# Side-chain swaps in a nanobody against a PhnB-like protein

The target is a PhnB-like domain-containing protein from Bacteroidota, possibly a single domain of it: MIKLNTYINFKNNECLGAMEFYQSILGGNLNVMSVKGSPMEDAFPDGINILHADLTGDDFTIQGTDIANPDVEATNGIVSITLNCPNLEDMRNKFARLSEGGKTVHPIMTFFAGSMGNVVDKYGVRWGIFTEEKE

The starting binder is a 118-residue nanobody: QVQLVESGGGLVQAGGSLRLSCAASGSTISDYYMGWYRQAPGKQRDFLAVIDLVVNTIYADSVKGRFTISRDNAKNTAYLQMNSLKVEDTAVYYCAALDVITTGKLYWGQGTQVTVSS

The two are predicted to dock like this:
Amino acid sequence: MIKLNTYINFKNNECLGAMEFYQSILGGNLNVMSVKGSPMEDAFPDGINILHADLTGDDFTIQGTDIANPDVEATNGIVSITLNCPNLEDMRNKFARLSEGGKTVHPIMTFFAGSMGNVVDKYGVRWGIFTEEKE
Amino acid sequence: QVQLVESGGGLVQAGGSLRLSCAASGSTISDYYMGWYRQAPGKQRDFLAVIDLVVNTIYADSVKGRFTISRDNAKNTAYLQMNSLKVEDTAVYYCAALDVITTGKLYWGQGTQVTVSS
């Protein structure tokens, strides 16, 4: 069975902070392997903190790393992670949390399929936060 | 536990190319960072390359631009493409797999000899 996962290449050693931030919003189990103390520590340049991080919930997996090639370009909004929230209260809470220190791209608005808002969070990750509920 | 078997070593003239393969069994490599090391006679085992679960790679300065690590999760295999080989590349080459999800342990293959003649 094919499953899709999000794999985030963080810059500026932001992986741990970002993954803890997502855990605080989404829940889930966060597992982290640091470069320091790992069997491959000497393989990585100084100043790279997180080899791998994995946040796993019942219905999602988000993975991240600090080891990204310096030539990796940001997606510039081509890709968004969409959260399908059970109700308006949950959607508003997650929208507010993810927008902390970030940029609102589109405020929450109701339309024919429900309600949605778009944000780029403080780590540069773009989110669409949606619920089928209106009003 | 993952088990690793290297192949593709041999004798090659300087300036030539070789492609090493690291076939894994006992576990899928999808949860492992895959790496290559080498050990020349009388020297310590040296890091060459590592690839993460997806696409990010790190190379030792001595091989950057000449060697390319890759992975094929469907074949449960990692590769090292070695171009522009030099006599100083003569060594036993080892595949390594780092379990970044569960154990944090590094697992080794038995090695394959690469000999570069002038």
């Amino acid at each position: 069975m094919i499953k899709l996962n999000t794999y985030i290449n963080f810059k500026n050693n932001e992986c741990l902070g970002a993954m803890e931030f997502y855990q605080s919003i989404l829940g889930g189990n966060l597992n982290v392997m640091s470069v320091k103390g790992s069997p491959m520590e000497d393989a990585f340049p100084d100043g790279i903190n997180i080899l791998h991080a994995d946040l796993t919930g019942d219905d999602f997996t988000i993975q991240g790393t600090d080891i990204a090639n310096p030539d990796v370009e940001a997606t510039n909004g081509i890709v968004s992670i969409t959260l399908n929230c059970p109700n308006l209260e949950d959607m508003r809470n997650k929208f507010a949390r993810l927008s902390e220190g970030g940029k609102t791209v589109h405020p929450i608005m109701t339309f024919f399929a429900g309600s949605m808002g778009n944000v780029v969070d403080k780590y540069g990750v773009r989110w669409g936060i949606f619920t089928e509920e209106k009003e | 536990q993952v088990q690793l078997v290297e192949s593709g070593g041999g004798l090659v003239q300087a300036g030539g190319s070789l492609r090493l393969s690291c076939a894994a069994s006992g576990s899928t490599i999808s949860d492992y960072y895959m790496g290559w090391y080498r050990q020349a006679p009388g020297k310590q085992r040296d890091f060459l390359a590592v690839i993460d679960l997806v696409v990010n790679t790190i190379y030792a300065d001595s091989v950057k631009g000449r060697f390319t690590i890759s992975r094929d999760n469907a074949k449960n295999t990692a590769y090292l493409q070695m171009n522009s080989l030099k006599v100083e590349d003569t060594a036993v080459y080892y595949c390594a797999a780092l379990d970044v999800i569960t154990t944090g342990k590094l697992y080794w293959g038995q090695g394959t000899q690469v000999t570069v003649s002038s």

On the target, the site combines strand residues, including Y7, N9, M33, L51 and H52, with the stretch from P39 to P45 and the loop around I67. Both chains are numbered sequentially, without an antibody numbering scheme. All structures and outcomes here are computed, and none rests on a measured affinity. Each variant is built on and compared with the incumbent, the best design so far.

## D52L

Binder D52, in CDR2, hydrogen-bonds to target Y7 and packs against Y7 and I67. Swapping it for leucine is predicted to be harmful. Leucine reaches target F44 and keeps I67, but the hydrogen bond goes, and binder L53 and N56 lose packing. In this background, the new contact apparently cannot cover those losses.

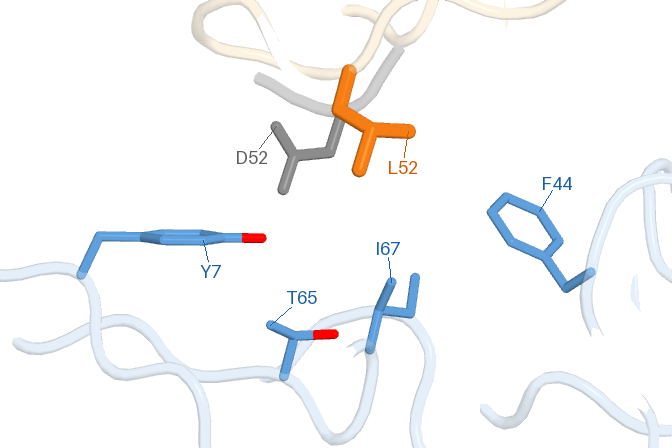
D52L beside target Y7, F44, T65 and I67, with the old side chain gray, the new one orange and target residues blue. These views use one predicted model apiece and draw its polar contacts as dashes; a bond that most other predictions lack is treated as absent in the text.

## D52L, I101Y and K105V

The same swap comes with two in CDR3, where I101 rests on target H52 and K105 has no steady contact. Computed binding goes down sharply. No reliable pose emerges, so the extra loss cannot be traced to one swap.

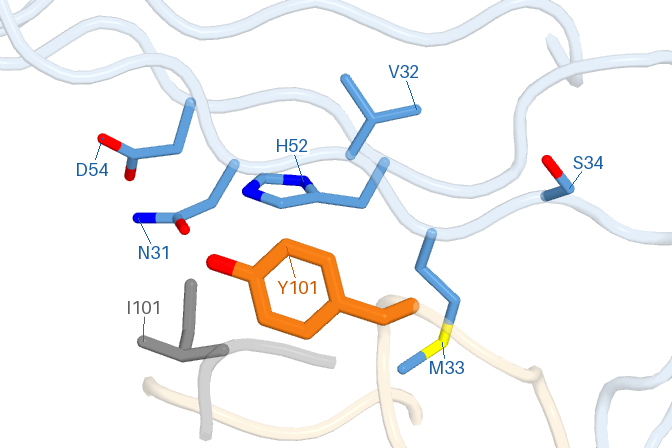
I101Y on the incumbent's pose, near target N31, M33, H52 and D54.

## I101V

This swap shortens the binder isoleucine lying against target H52. It is predicted to be harmless, with no clear gain. V101 gives up that packing and hydrogen-bonds to target N31 through its backbone, while binder N56 gains a bond to the backbone of target N69. These changes may roughly cancel.

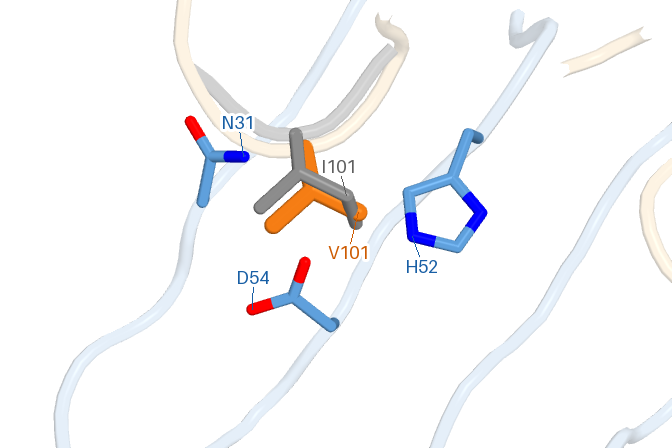
I101V with target N31, H52 and D54.

## L106F

Binder L106, in CDR3, covers target P39 and M40. With phenylalanine there, computed binding stays about level. The ring touches the same pair, suggesting that either large hydrophobic side chain serves.

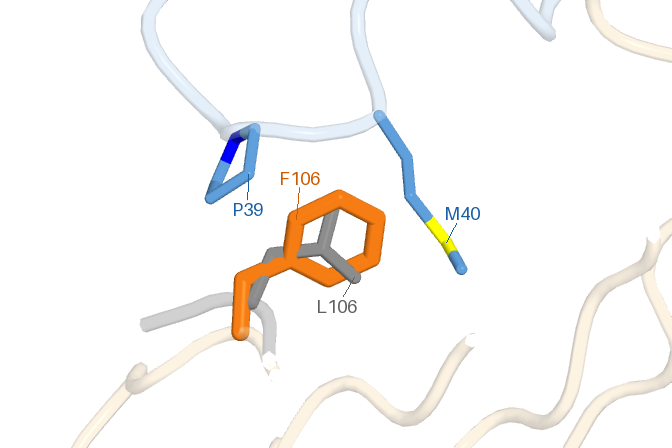
L106F with target P39 and M40.

## Y33F

In CDR1, Y33 hydrogen-bonds to the backbone of target L51 and packs against L51, H52 and I67. Removing its hydroxyl is predicted to be tolerated, leaving binding much the same. The ring trades target H52 for F44, and binder L53 also leaves H52. The hydrogen bond appears dispensable.

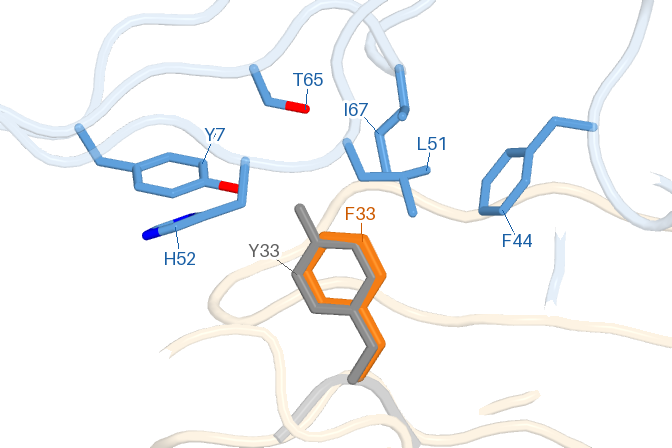
Y33F among target F44, L51, H52 and I67.

## V54Q, L98W and I101Q

Binder V54 touches target Y7, L98 lies across M33, P39 and M40, and I101 meets H52. Replacing all three is predicted to destabilize the complex severely. No dependable pose results. Two hydrophobic contacts turn polar and a third becomes much bulkier, and any of these could be responsible.

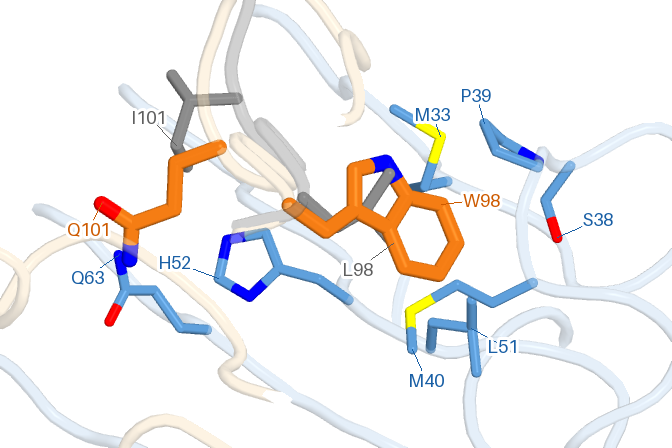
L98W and I101Q near target M33, P39, M40 and H52.

## Y33F, N56L and L98Y

Here the swaps affect binder Y33, against target L51, and L98, against the two methionines, along with N56, which hydrogen-bonds to target N9 and touches I67 and A68. The combination is predicted to be highly damaging, and its pose is uncertain. Since Y33F alone is tolerated, suspicion falls on leucine's inability to hydrogen-bond at 56, the ring at 98, or both.

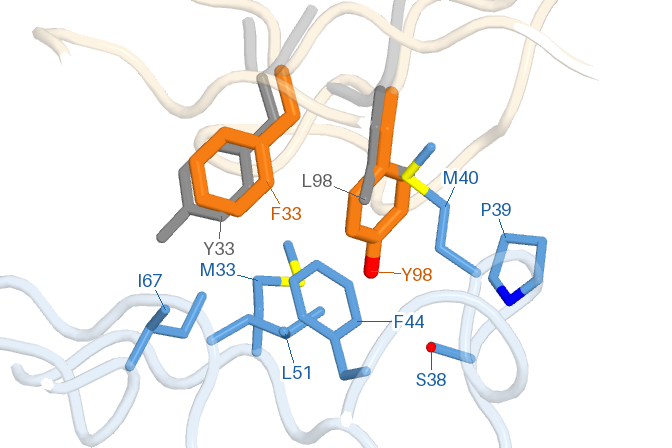
Y33F and L98Y near target M33, M40, F44 and L51.

## L106V

Valine shortens the binder side chain covering target P39 and M40. Computed binding goes down. The pose is unreliable, but given that leucine and phenylalanine both serve, valine may lack the reach.

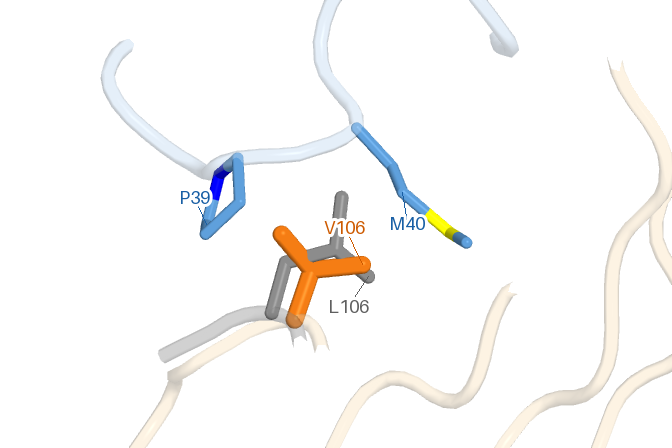
L106V with target P39 and M40.

## Y33V, I101V and T102E

Binder Y33 contacts target L51, H52 and I67, I101 touches H52, and T102 has no steady partner. Together these swaps are predicted to be helpful, and the variant becomes the incumbent.

V33 only grazes target M40, V101 brushes H52 and D54, and E102 finds no lasting contact. Binder I58 gains target I67, while D52 loses Y7 and L53 loses H52. The contacts do not explain the gain. Removing the ring might let the surfaces settle differently, but no variant isolates that swap.

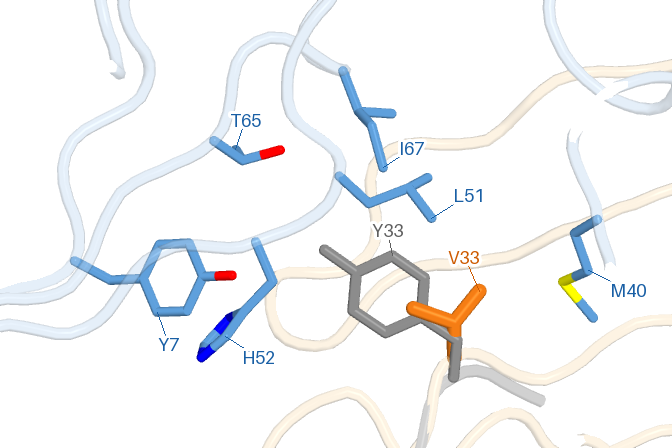
Y33V among target M40, L51, H52 and I67.

## G35D, V50I and L98I

Binder G35 lies at the edge of target M40, V50 packs against M40 and F44, and L98 now spans M33, P39, M40 and L51. The three swaps are predicted to be harmful. I98 retains only M40, I50 only F44, and D35 brings a charge near the methionine. Binder I58 also exchanges target F44 and P45 for I48. Thinner coverage of the hydrophobic patch is a plausible cause, though it cannot be assigned to one swap.

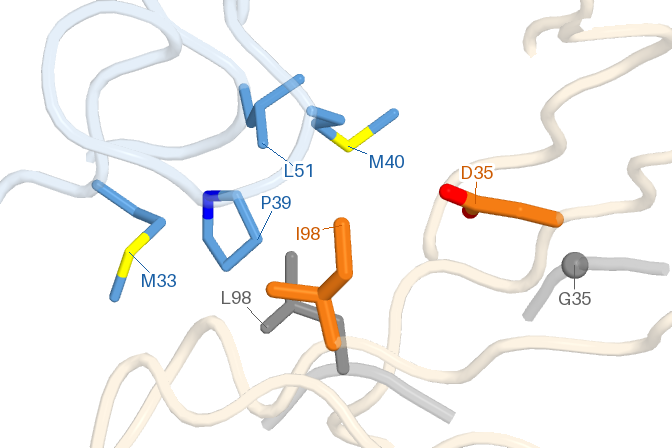
L98I and G35D near target M33, P39, M40 and L51.

## I58N

Binder I58, in CDR2, packs against target F44, P45 and I67. Computed binding goes up with asparagine, making this variant the incumbent. N58 replaces that packing with a hydrogen bond to the backbone of target A43, and binder D52 recovers its bond to target Y7. An accessible backbone group probably makes this spot suit a small amide, despite its hydrophobic neighbours.

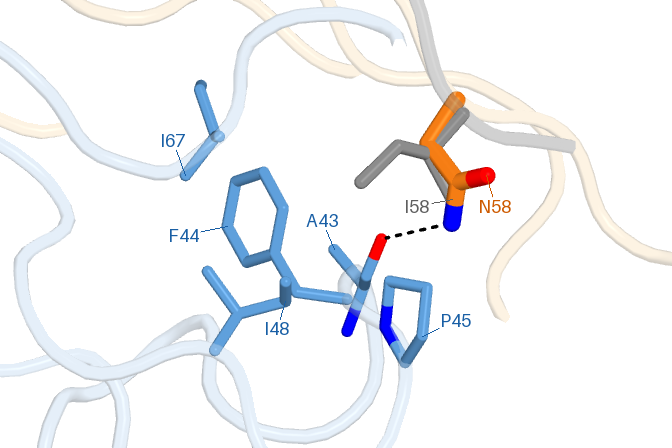
I58N with target A43, F44, P45 and I67.

## D31N, D52L and L106F

Binder D31 has no steady contact, D52 bonds to target Y7 and touches I67, and L106 covers P39 and M40. This set is predicted to stabilize the complex, and all three swaps are carried forward.

Binder N31 remains free and F106 keeps the same partners, but L52 nestles among target F44, L51, T65 and I67. Binder N56 trades target A68 for a bond to the I67 backbone, and V100 gains L51. D52L alone is predicted to harm the starting design, so context appears to matter. The loss of binder Y33 may have opened room for leucine, although the accompanying swaps could also contribute.

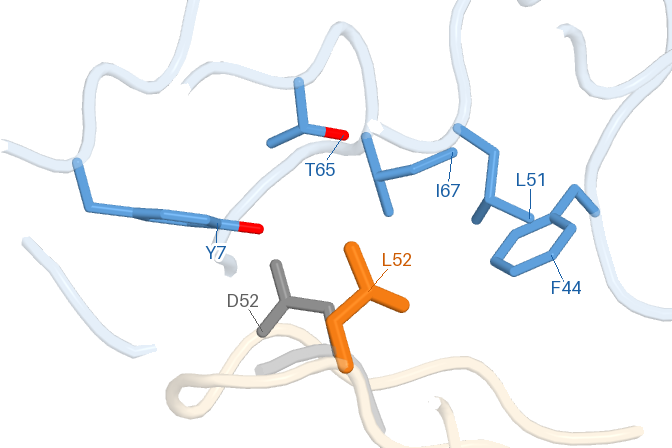
D52L among target Y7, F44, L51, T65 and I67.

## N56D

Binder N56 hydrogen-bonds to target N9 and the backbone of I67. Aspartate is predicted to be damaging. It keeps the N9 bond and loses the other, probably because a carboxylate cannot donate to a backbone carbonyl as an amide can.

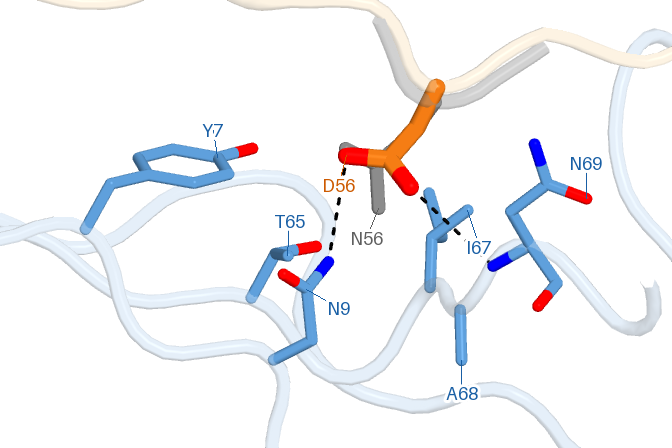
N56D near target N9, I67, A68 and N69.

## V50Y, N56M and V100N

Binder V50 meets target A43 and F44, and N56 bonds to N9 and I67. V100 packs against target M33, L51 and H52, with its backbone bonded to target N31. Computed binding falls steeply when all three change. Without a trustworthy pose, added bulk at 50, lost hydrogen bonds at 56 and polarity at 100 all remain candidates.

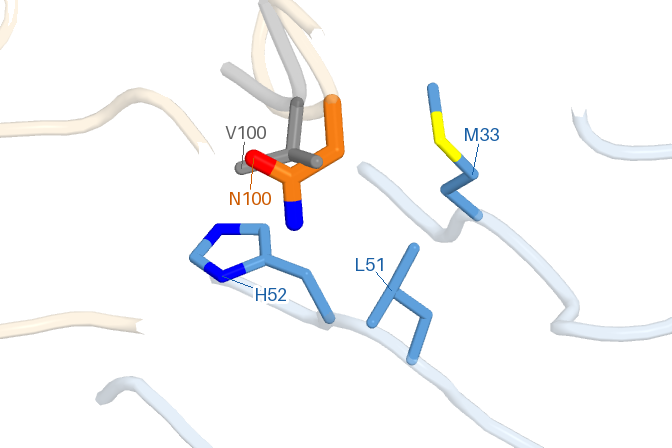
V100N on the incumbent's pose, beside target M33, L51 and H52.

## L52F

Binder L52 sits among target F44, L51, T65 and I67. Enlarging it to phenylalanine is predicted to be strongly destabilizing. The ring exchanges F44 for Y7, binder V54 loses target Y7, and the hydrogen bonds from binder N56 to target N9 and from V100 to target N31 disappear. It seems too large to fit without displacing its neighbours.

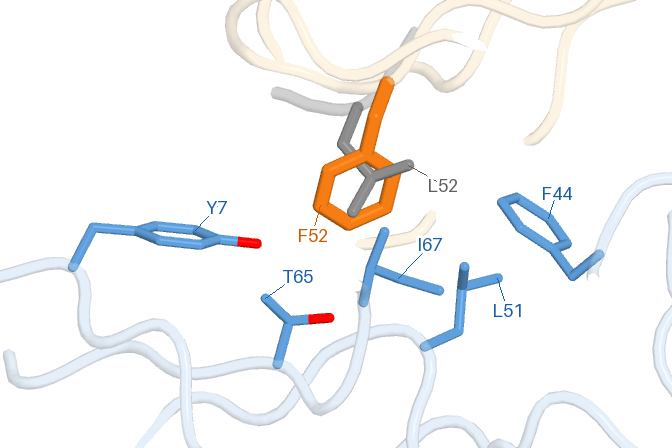
L52F among target Y7, F44, L51, T65 and I67.

## V33L, L53F and L98I

Binder V33 rests on target M40, L53 skims H52 and Q63, and L98 spans M33, P39 and M40. The predicted effect of these swaps is very harmful. The pose shifts, with L33 reaching target F44, L51 and I67, F53 meeting Y7 and H52, and I98 left with only glancing contacts. Binder L52 loses target F44, so positions 33 and 52 may compete for space, though the swaps' effects cannot be separated.

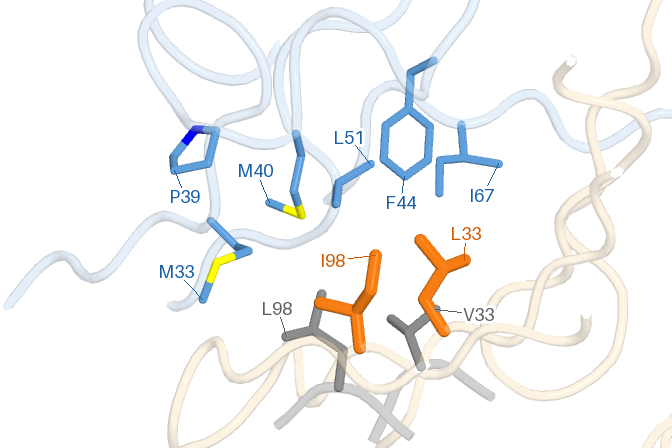
L98I and V33L near target M33, M40, F44 and L51.

## G35R, L52I and A97F

Binder G35 and A97 both graze target M40, while L52 occupies the hollow between F44 and I67. Computed binding drops far below the incumbent's. No convincing pose is found. Two large side chains might crowd M40, and isoleucine's branching might fit the hollow poorly.

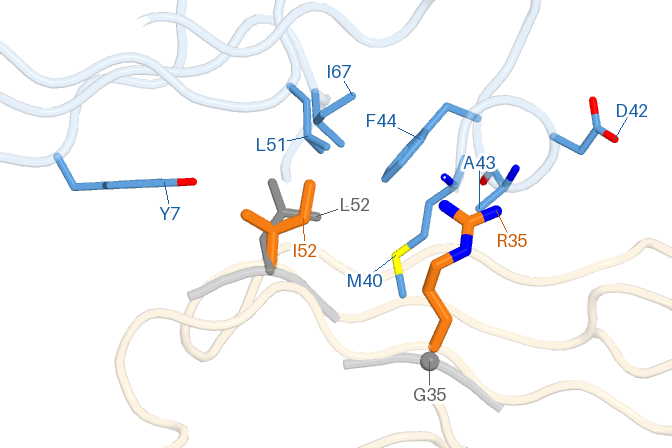
L52I and G35R on the incumbent's pose, near target M40, F44, L51 and I67.

## L98V

Binder L98 lies across target M33, P39 and M40. Shortening it to valine is predicted to be harmful. The same three partners remain, so their identity does not explain the loss; valine may simply pack less closely.

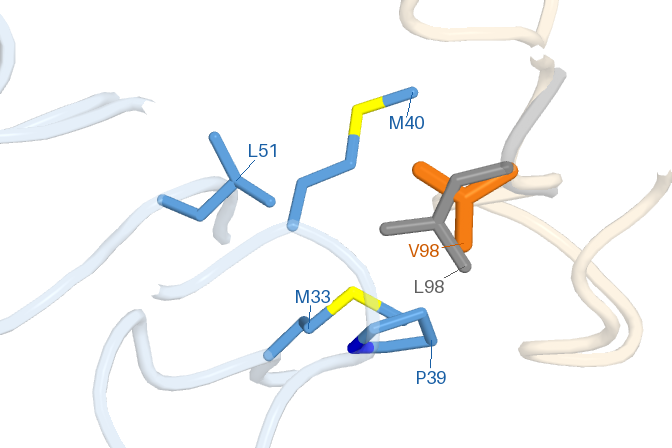
L98V with target M33, P39, M40 and L51.

## The resulting design

The best design overall carries D31N, Y33V, D52L, I58N, I101V, T102E and L106F. It is predicted to bind far better than the start, with moderate confidence in the modelled interface.

Its sequence is: QVQLVESGGGLVQAGGSLRLSCAASGSTISNYVMGWYRQAPGKQRDFLAVILLVVNTNYADSVKGRFTISRDNAKNTAYLQMNSLKVEDTAVYYCAALDVVETGKFYWGQGTQVTVSS

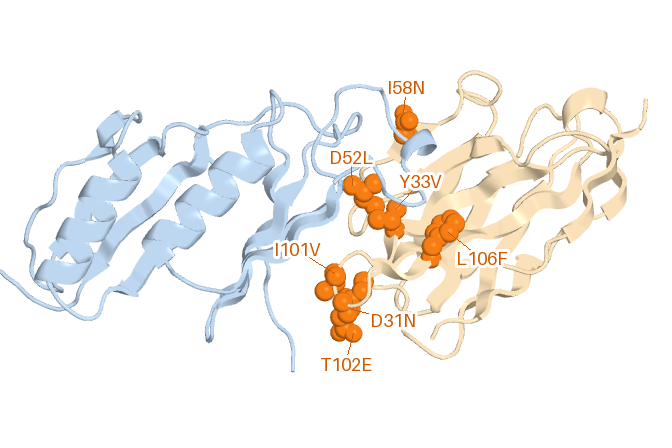
The final complex, with the target pale blue, the binder pale orange and side chains that differ from the start as orange spheres.

## What the target asks of a binder

The predictions favor closely fitted hydrophobic side chains over two regions. Around target M33, P39 and M40, they prefer leucine at binder 98 and leucine or phenylalanine at 106, with V100 extending the cover to target L51 and H52. Among target F44, L51, T65 and I67, they favor leucine at binder 52, though only in the later background, which includes the small V33. Binder F47 and V50 cover target A43, and V54 meets Y7.

Hydrogen bonds complete the modelled interface. Asparagine suits binder 56, facing target N9 and the I67 backbone, and binder 58, facing the A43 backbone. The backbone of binder 100 and 101 engages target N31.

The predictions argue against valine at binder 98 or 106, phenylalanine at 52 and aspartate at 56. Bulky residues at 35, 50, 97 and 98 also look risky, although that evidence comes only from combined swaps.